Side-chain choices in a nanobody against an HD domain-containing protein

The target is an HD domain-containing protein from Bacillota, and the binder is a nanobody (VHH). The site combines helical surface with two adjoining loops.

Target sequence: MSNILEKAKEIARKAHLGQKDKAGEDYIYHPLWVSAHVDGEKTKTAALLHDVLEDTSVTSKDLLNQGIPREIVNSVIVLTRKSGEDYFDYIKRVKKDPVARQVKIADLKHNIDLSRLPKVTEEDIKRNKKYRKALEYLEN

Starting nanobody sequence: QVQLQESGGGLVQAGGSLRLSCAASGSTISNLNVGWYRQAPGKQREFVAISQKRSINYAGSVKGRFTISRDNAKNTVYLQMNSLEPEDTAVYYCNVLVNLVDYWGQGTQVTVSA

All structures here are computed, and each verdict reflects a predicted interface rather than a measured affinity. Numbering runs sequentially along each chain, without an antibody scheme.

In the starting model, the nanobody's CDR1 lies against target Ala15 and Ser57. CDR2 reaches both target Gly18 to Lys20 and target Leu53 to Thr56, while CDR3 meets the helical surface around target Lys14. Each variant is made from, and compared with, the best design so far, called the working design.

1. The first variant is p.Leu100Phe in CDR3. The leucine nestles among target Ile11, Lys14, Val58 and Gln66, and its backbone hydrogen bonds to Lys14. The mutation is predicted to destabilize the complex severely, so leucine stays. No reliable binding arrangement emerges, possibly because a rigid ring fits poorly where the branched leucine sat.

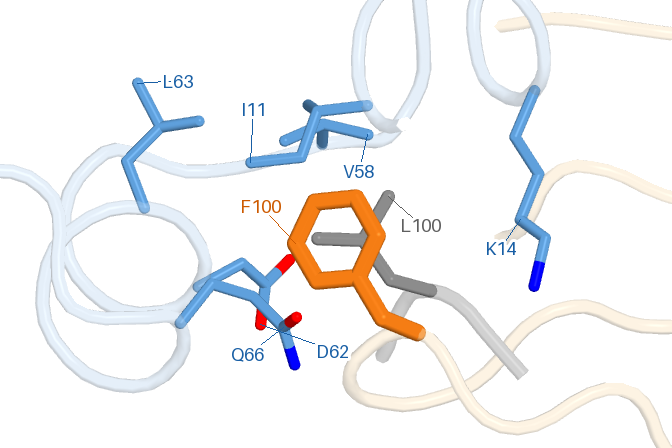
Close-up of p.Leu100Phe, with the old side chain gray, the new one orange, and target Ile11, Lys14, Val58, Asp62, Leu63 and Gln66 blue. Here and below, any dashes link polar atoms that lie close in one sampled model; the text goes by what most predictions agree on, which may be fewer bonds.

2. Next door, p.Asn99Ser shortens a CDR3 residue that only grazes target Asp62. The modelled interface improves, and this becomes the working design. Ser99 hydrogen bonds to Asp62, suggesting that its hydroxyl meets the carboxylate at a better distance or angle than the amide did.

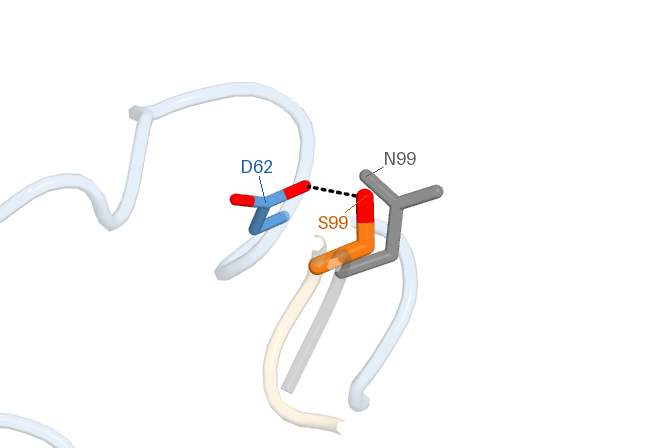
The p.Asn99Ser mutation beside target Asp62.

3. With p.Leu100Trp, an indole replaces the leucine lying against target Ile11, Lys14, Val58 and Gln66. The result is a large predicted loss, and the variant is dropped. The nanobody cannot be placed with confidence; as with phenylalanine, the ring's bulk and shape are plausible causes.

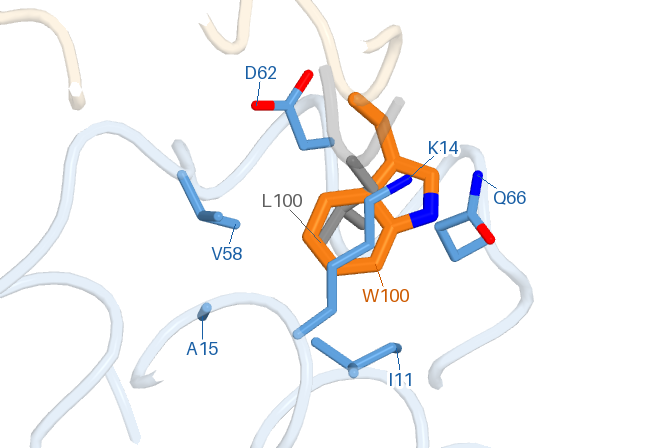
The p.Leu100Trp mutation among target Ile11, Lys14, Val58 and Gln66.

4. This variant pairs p.Ser55Thr in CDR2 with p.Leu97Pro in CDR3. Ser55 brushes target Gln19, while Leu97 rests on target Lys14 and makes a backbone hydrogen bond to target Ser57. The modelled interface deteriorates sharply, and neither mutation is kept. There is no dependable structure to inspect. Proline may distort the backbone at 97, but the two effects cannot be separated.

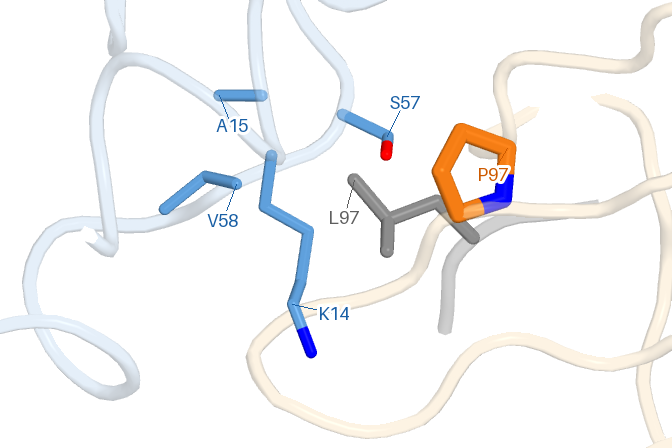
The p.Leu97Pro mutation overlaid on the earlier design's pose, with target Lys14, Ala15, Ser57 and Val58.

5. Two CDR3 mutations come together, p.Leu100Tyr and p.Asp102Trp. Leu100 occupies the patch around target Ile11 and Val58, whereas Asp102 hardly reaches target Lys14. Predicted stability is essentially unchanged, and the working design stands. Tyr100 hydrogen bonds to target Lys7 and Gln66 and contacts Glu10, Ile11 and Lys14. Trp102 bonds to the target Lys14 backbone and covers Leu17. In CDR2, Gln52 trades its bond to target Ala15 for one to Gln19, and Lys53 loses contacts with target Asp55 and Thr56. A ring at 100 can thus be accommodated in this pairing, with gains and losses perhaps cancelling.

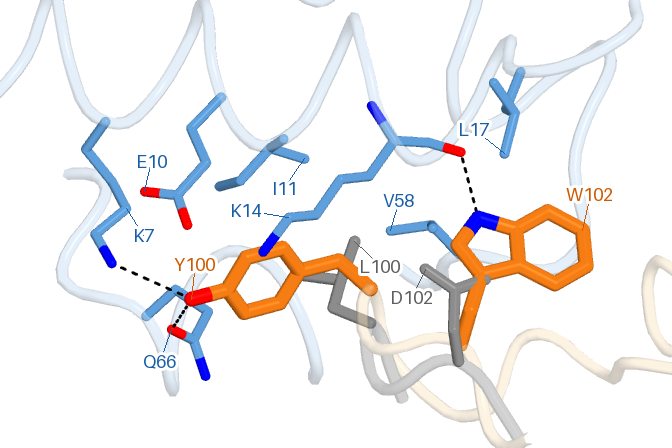
The p.Leu100Tyr and p.Asp102Trp mutations with target Lys7, Glu10, Ile11, Lys14, Leu17 and Gln66.

6. The mutation p.Leu97Ile swaps in an isomer of the leucine that meets target Lys14 and Ser57. It is predicted to destabilize the complex greatly and is discarded. No trustworthy pose results. Branching closer to the main chain may disturb the conformation that supports the backbone bond to target Ser57.

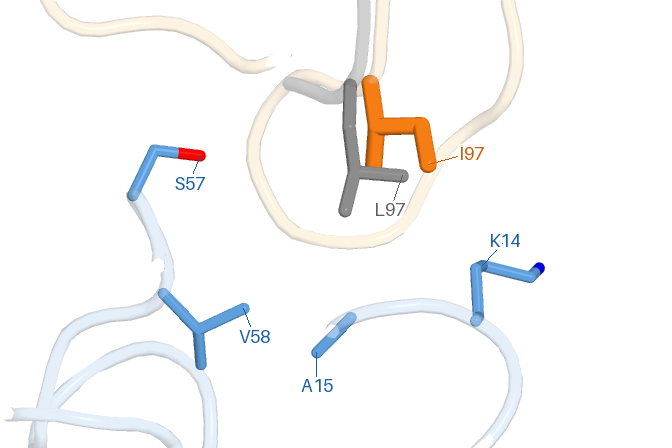
The p.Leu97Ile mutation near target Lys14, Ala15, Ser57 and Val58.

7. Here p.Gln52Gly accompanies p.Asp102Phe. Gln52, in CDR2, bonds to the target Ala15 backbone and leans on Gln19; Asp102 skims target Lys14. The prediction stays about level, and the pair is not adopted. Phe102 lies against target Lys14 and Leu17, but Gly52 has no lasting contact, and binder Leu32 and Asn33 lose contacts with target Ser57. One mutation may be offsetting the other.

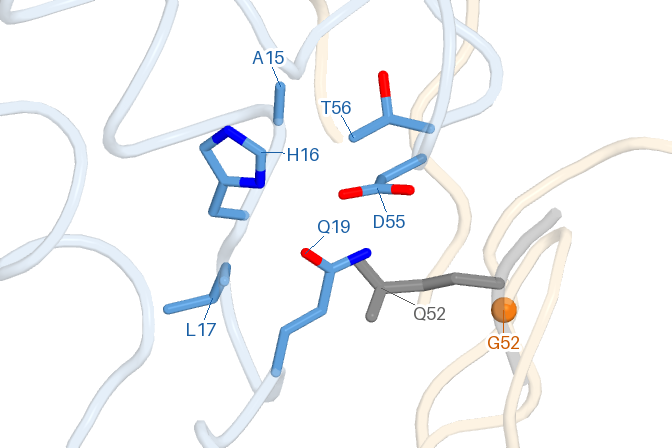
The p.Gln52Gly mutation with target Ala15, His16, Leu17, Gln19, Asp55 and Thr56.

8. In CDR2, p.Ser55Pro replaces the serine at the fringe of target Gln19. A large predicted loss follows, so serine remains. The model finds no convincing placement. Since serine makes so little contact, the likely cause is proline's restriction of the loop backbone.

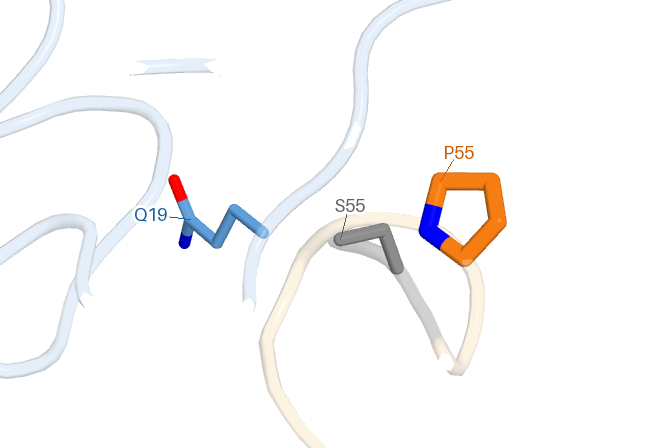
The p.Ser55Pro mutation beside target Gln19.

9. The variant p.Ser99Phe changes the serine that hydrogen bonds to target Asp62. The modelled interface deteriorates badly, and Ser99 is retained. The pose is too uncertain to assign contacts, but phenylalanine cannot donate that bond and probably suits an acidic neighbour poorly.

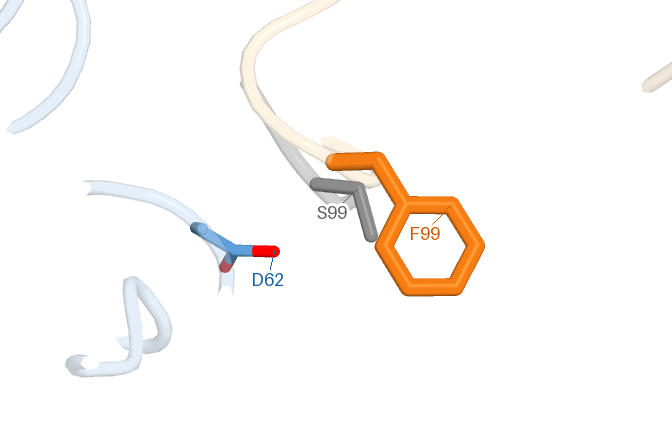
The p.Ser99Phe mutation beside target Asp62.

10. Now p.Asp102Phe is made alone, replacing the aspartate in marginal contact with target Lys14. It is predicted to stabilize the complex substantially and joins the working design. Phe102 settles against target Lys14 and Leu17, whose hydrocarbon portions probably suit a ring better than a carboxylate. Binder Asn33 and Gln52 gain hydrogen bonds to target Ser57 and Gln19, respectively, and Leu100 reaches target Asp62, although Leu97 loses its contacts with target Lys14 and Ser57. Comparison with variant 7 implies that removing Gln52 masked this benefit.

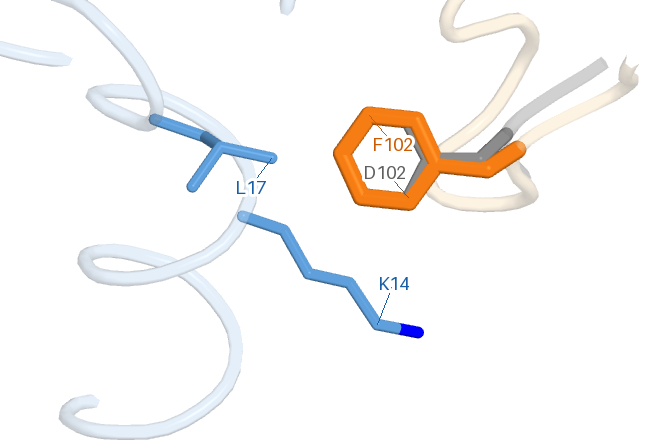
The p.Asp102Phe mutation with target Lys14 and Leu17.

11. The mutation p.Lys53Tyr alters a CDR2 lysine that bonds to the target Leu53 backbone and lies along Asp55 and Thr56. The predicted loss is large, and lysine stays. Tyr53 touches only target Thr56, while binder Arg54 loses its packing against target Glu54, and binder Asn57 against target Gln19 and Lys20. A flexible chain ending in an amine may help seat this whole loop.

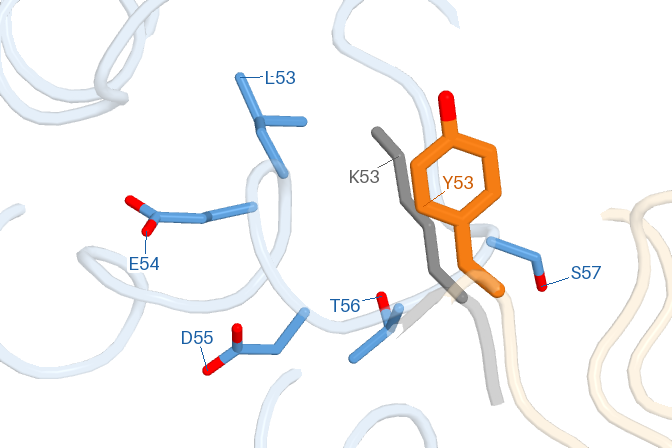
The p.Lys53Tyr mutation along target Leu53 to Ser57.

12. Also in CDR2, p.Asn57Ser trims a residue resting on target Gln19 and Lys20. This gives a predicted gain and is carried forward. Binder Ser57 keeps both contacts and adds a hydrogen bond to the Lys20 backbone, which probably explains the benefit. Framework Phe47 now reaches target Lys20, Arg54 bonds to the target Glu54 backbone, and Leu97 regains its bond to target Ser57, while Asn33 loses one to that residue.

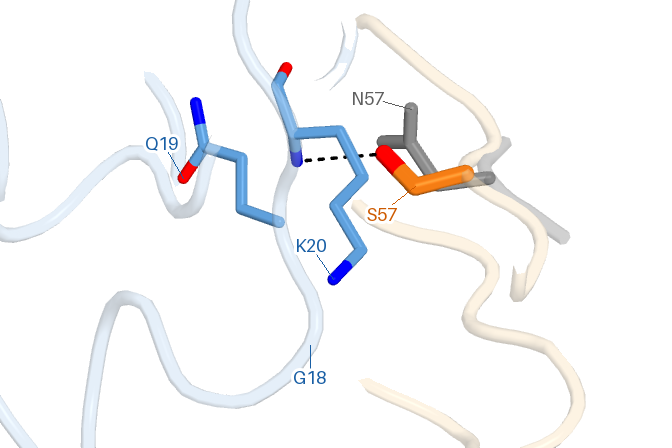
The p.Asn57Ser mutation with target Gly18, Gln19 and Lys20.

13. With p.Ser57Gly, the binder gives up the side chain that meets target Gln19 and Lys20. The modelled interface deteriorates, so serine is kept. Glycine makes no persistent contact, supporting the idea that the hydroxyl matters and that small size alone is insufficient.

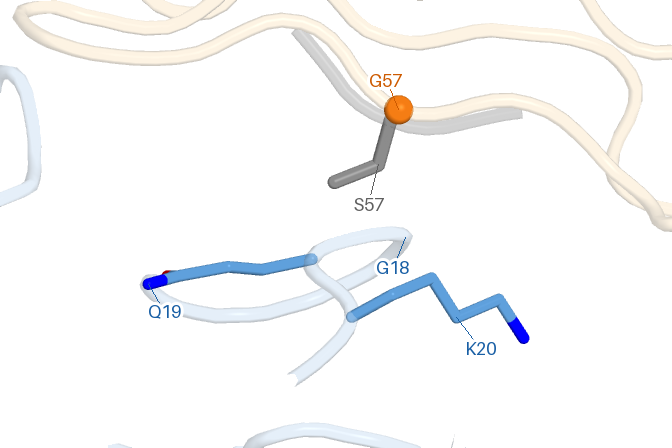
The p.Ser57Gly mutation with target Gly18, Gln19 and Lys20.

14. In CDR1, p.Asn33Tyr replaces an asparagine that hydrogen bonds to the backbones of target Ala15 and Ser57. It is predicted to destabilize the complex markedly and is set aside. Tyr33 keeps its own backbone bond to target Ser57, but its side chain reaches target Leu17 instead. Binder Gln52 shifts from target Gln19 to Thr56 and Ser57, and binder Leu32 leaves target Ser57. The ring appears too long for the compact network around asparagine.

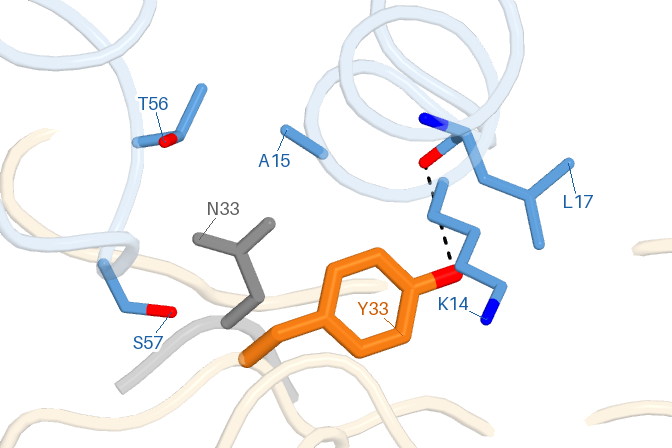
The p.Asn33Tyr mutation among target Lys14, Ala15, Leu17, Thr56 and Ser57.

15. This variant combines p.Asn31Gln in CDR1 with p.Val98Gln in CDR3. Asn31 only brushes target Ser57, and Val98 has no consistent partner on the target. The modelled interface improves, and both mutations are kept. Gln31 merely grazes target Thr56 and Ser57, and Gln98 still lacks a regular contact, so their own contacts do not explain the gain. Elsewhere, Asn33 regains its bond to target Ser57, Lys53 bonds to the target Thr56 backbone, and Leu97 rests on target Ser57, while Phe47 leaves target Lys20. The effect may be indirect, and neither mutation can be credited alone.

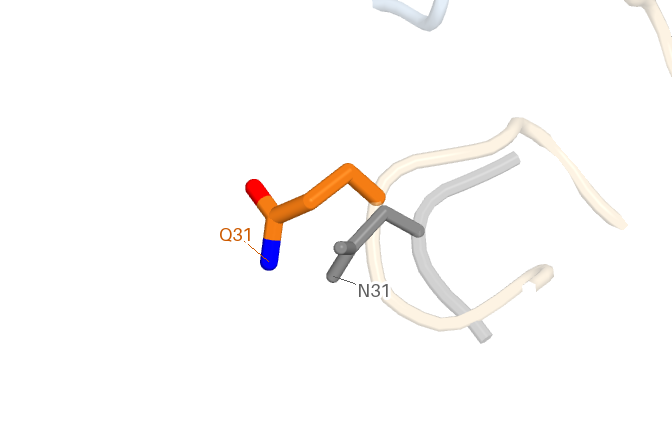
The p.Asn31Gln mutation, with no target residue near enough to draw.

The best design overall is variant 15, carrying p.Asn31Gln, p.Asn57Ser, p.Val98Gln, p.Asn99Ser and p.Asp102Phe. It represents a large predicted gain over the start, and its interface is modelled with confidence.

Final nanobody sequence: QVQLQESGGGLVQAGGSLRLSCAASGSTISQLNVGWYRQAPGKQREFVAISQKRSISYAGSVKGRFTISRDNAKNTVYLQMNSLEPEDTAVYYCNVLQSLVFYWGQGTQVTVSA

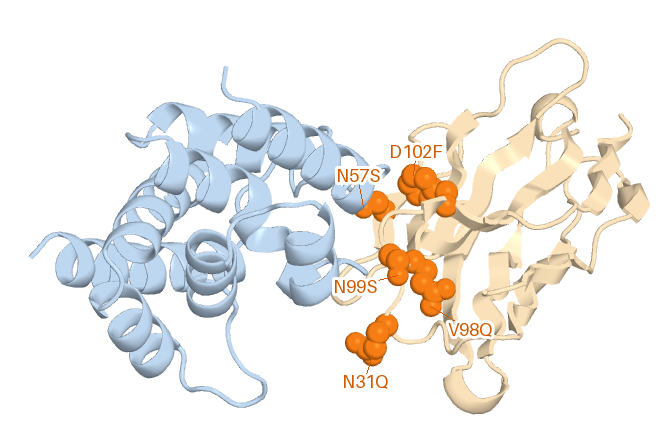
The whole final complex, with the target pale blue, the nanobody pale orange, and side chains that differ from the start as orange spheres.

On the target's helical surface, the predictions favor well-fitted hydrophobic side chains: binder Phe102 against target Lys14 and Leu17, and binder Leu100 among target Ile11, Lys14 and Val58. Nearby, they favor Leu97 against target Ser57 and a small hydroxyl at binder position 99 facing target Asp62.

Around the target's loops, they favor polar side chains that can reach its backbone. Binder Asn33 serves target Ala15 and Ser57, binder Gln52 serves target Ala15, binder Lys53 serves target Leu53 and Thr56, and binder Ser57 serves target Lys20. The glutamines at binder positions 31 and 98 are supported only as a pair.

The predictions disfavor tyrosine at binder positions 33 and 53, phenylalanine at 99, and phenylalanine or tryptophan at 100. They also argue against glycine at 52 or 57, proline at 55, and even the seemingly mild change to isoleucine at 97.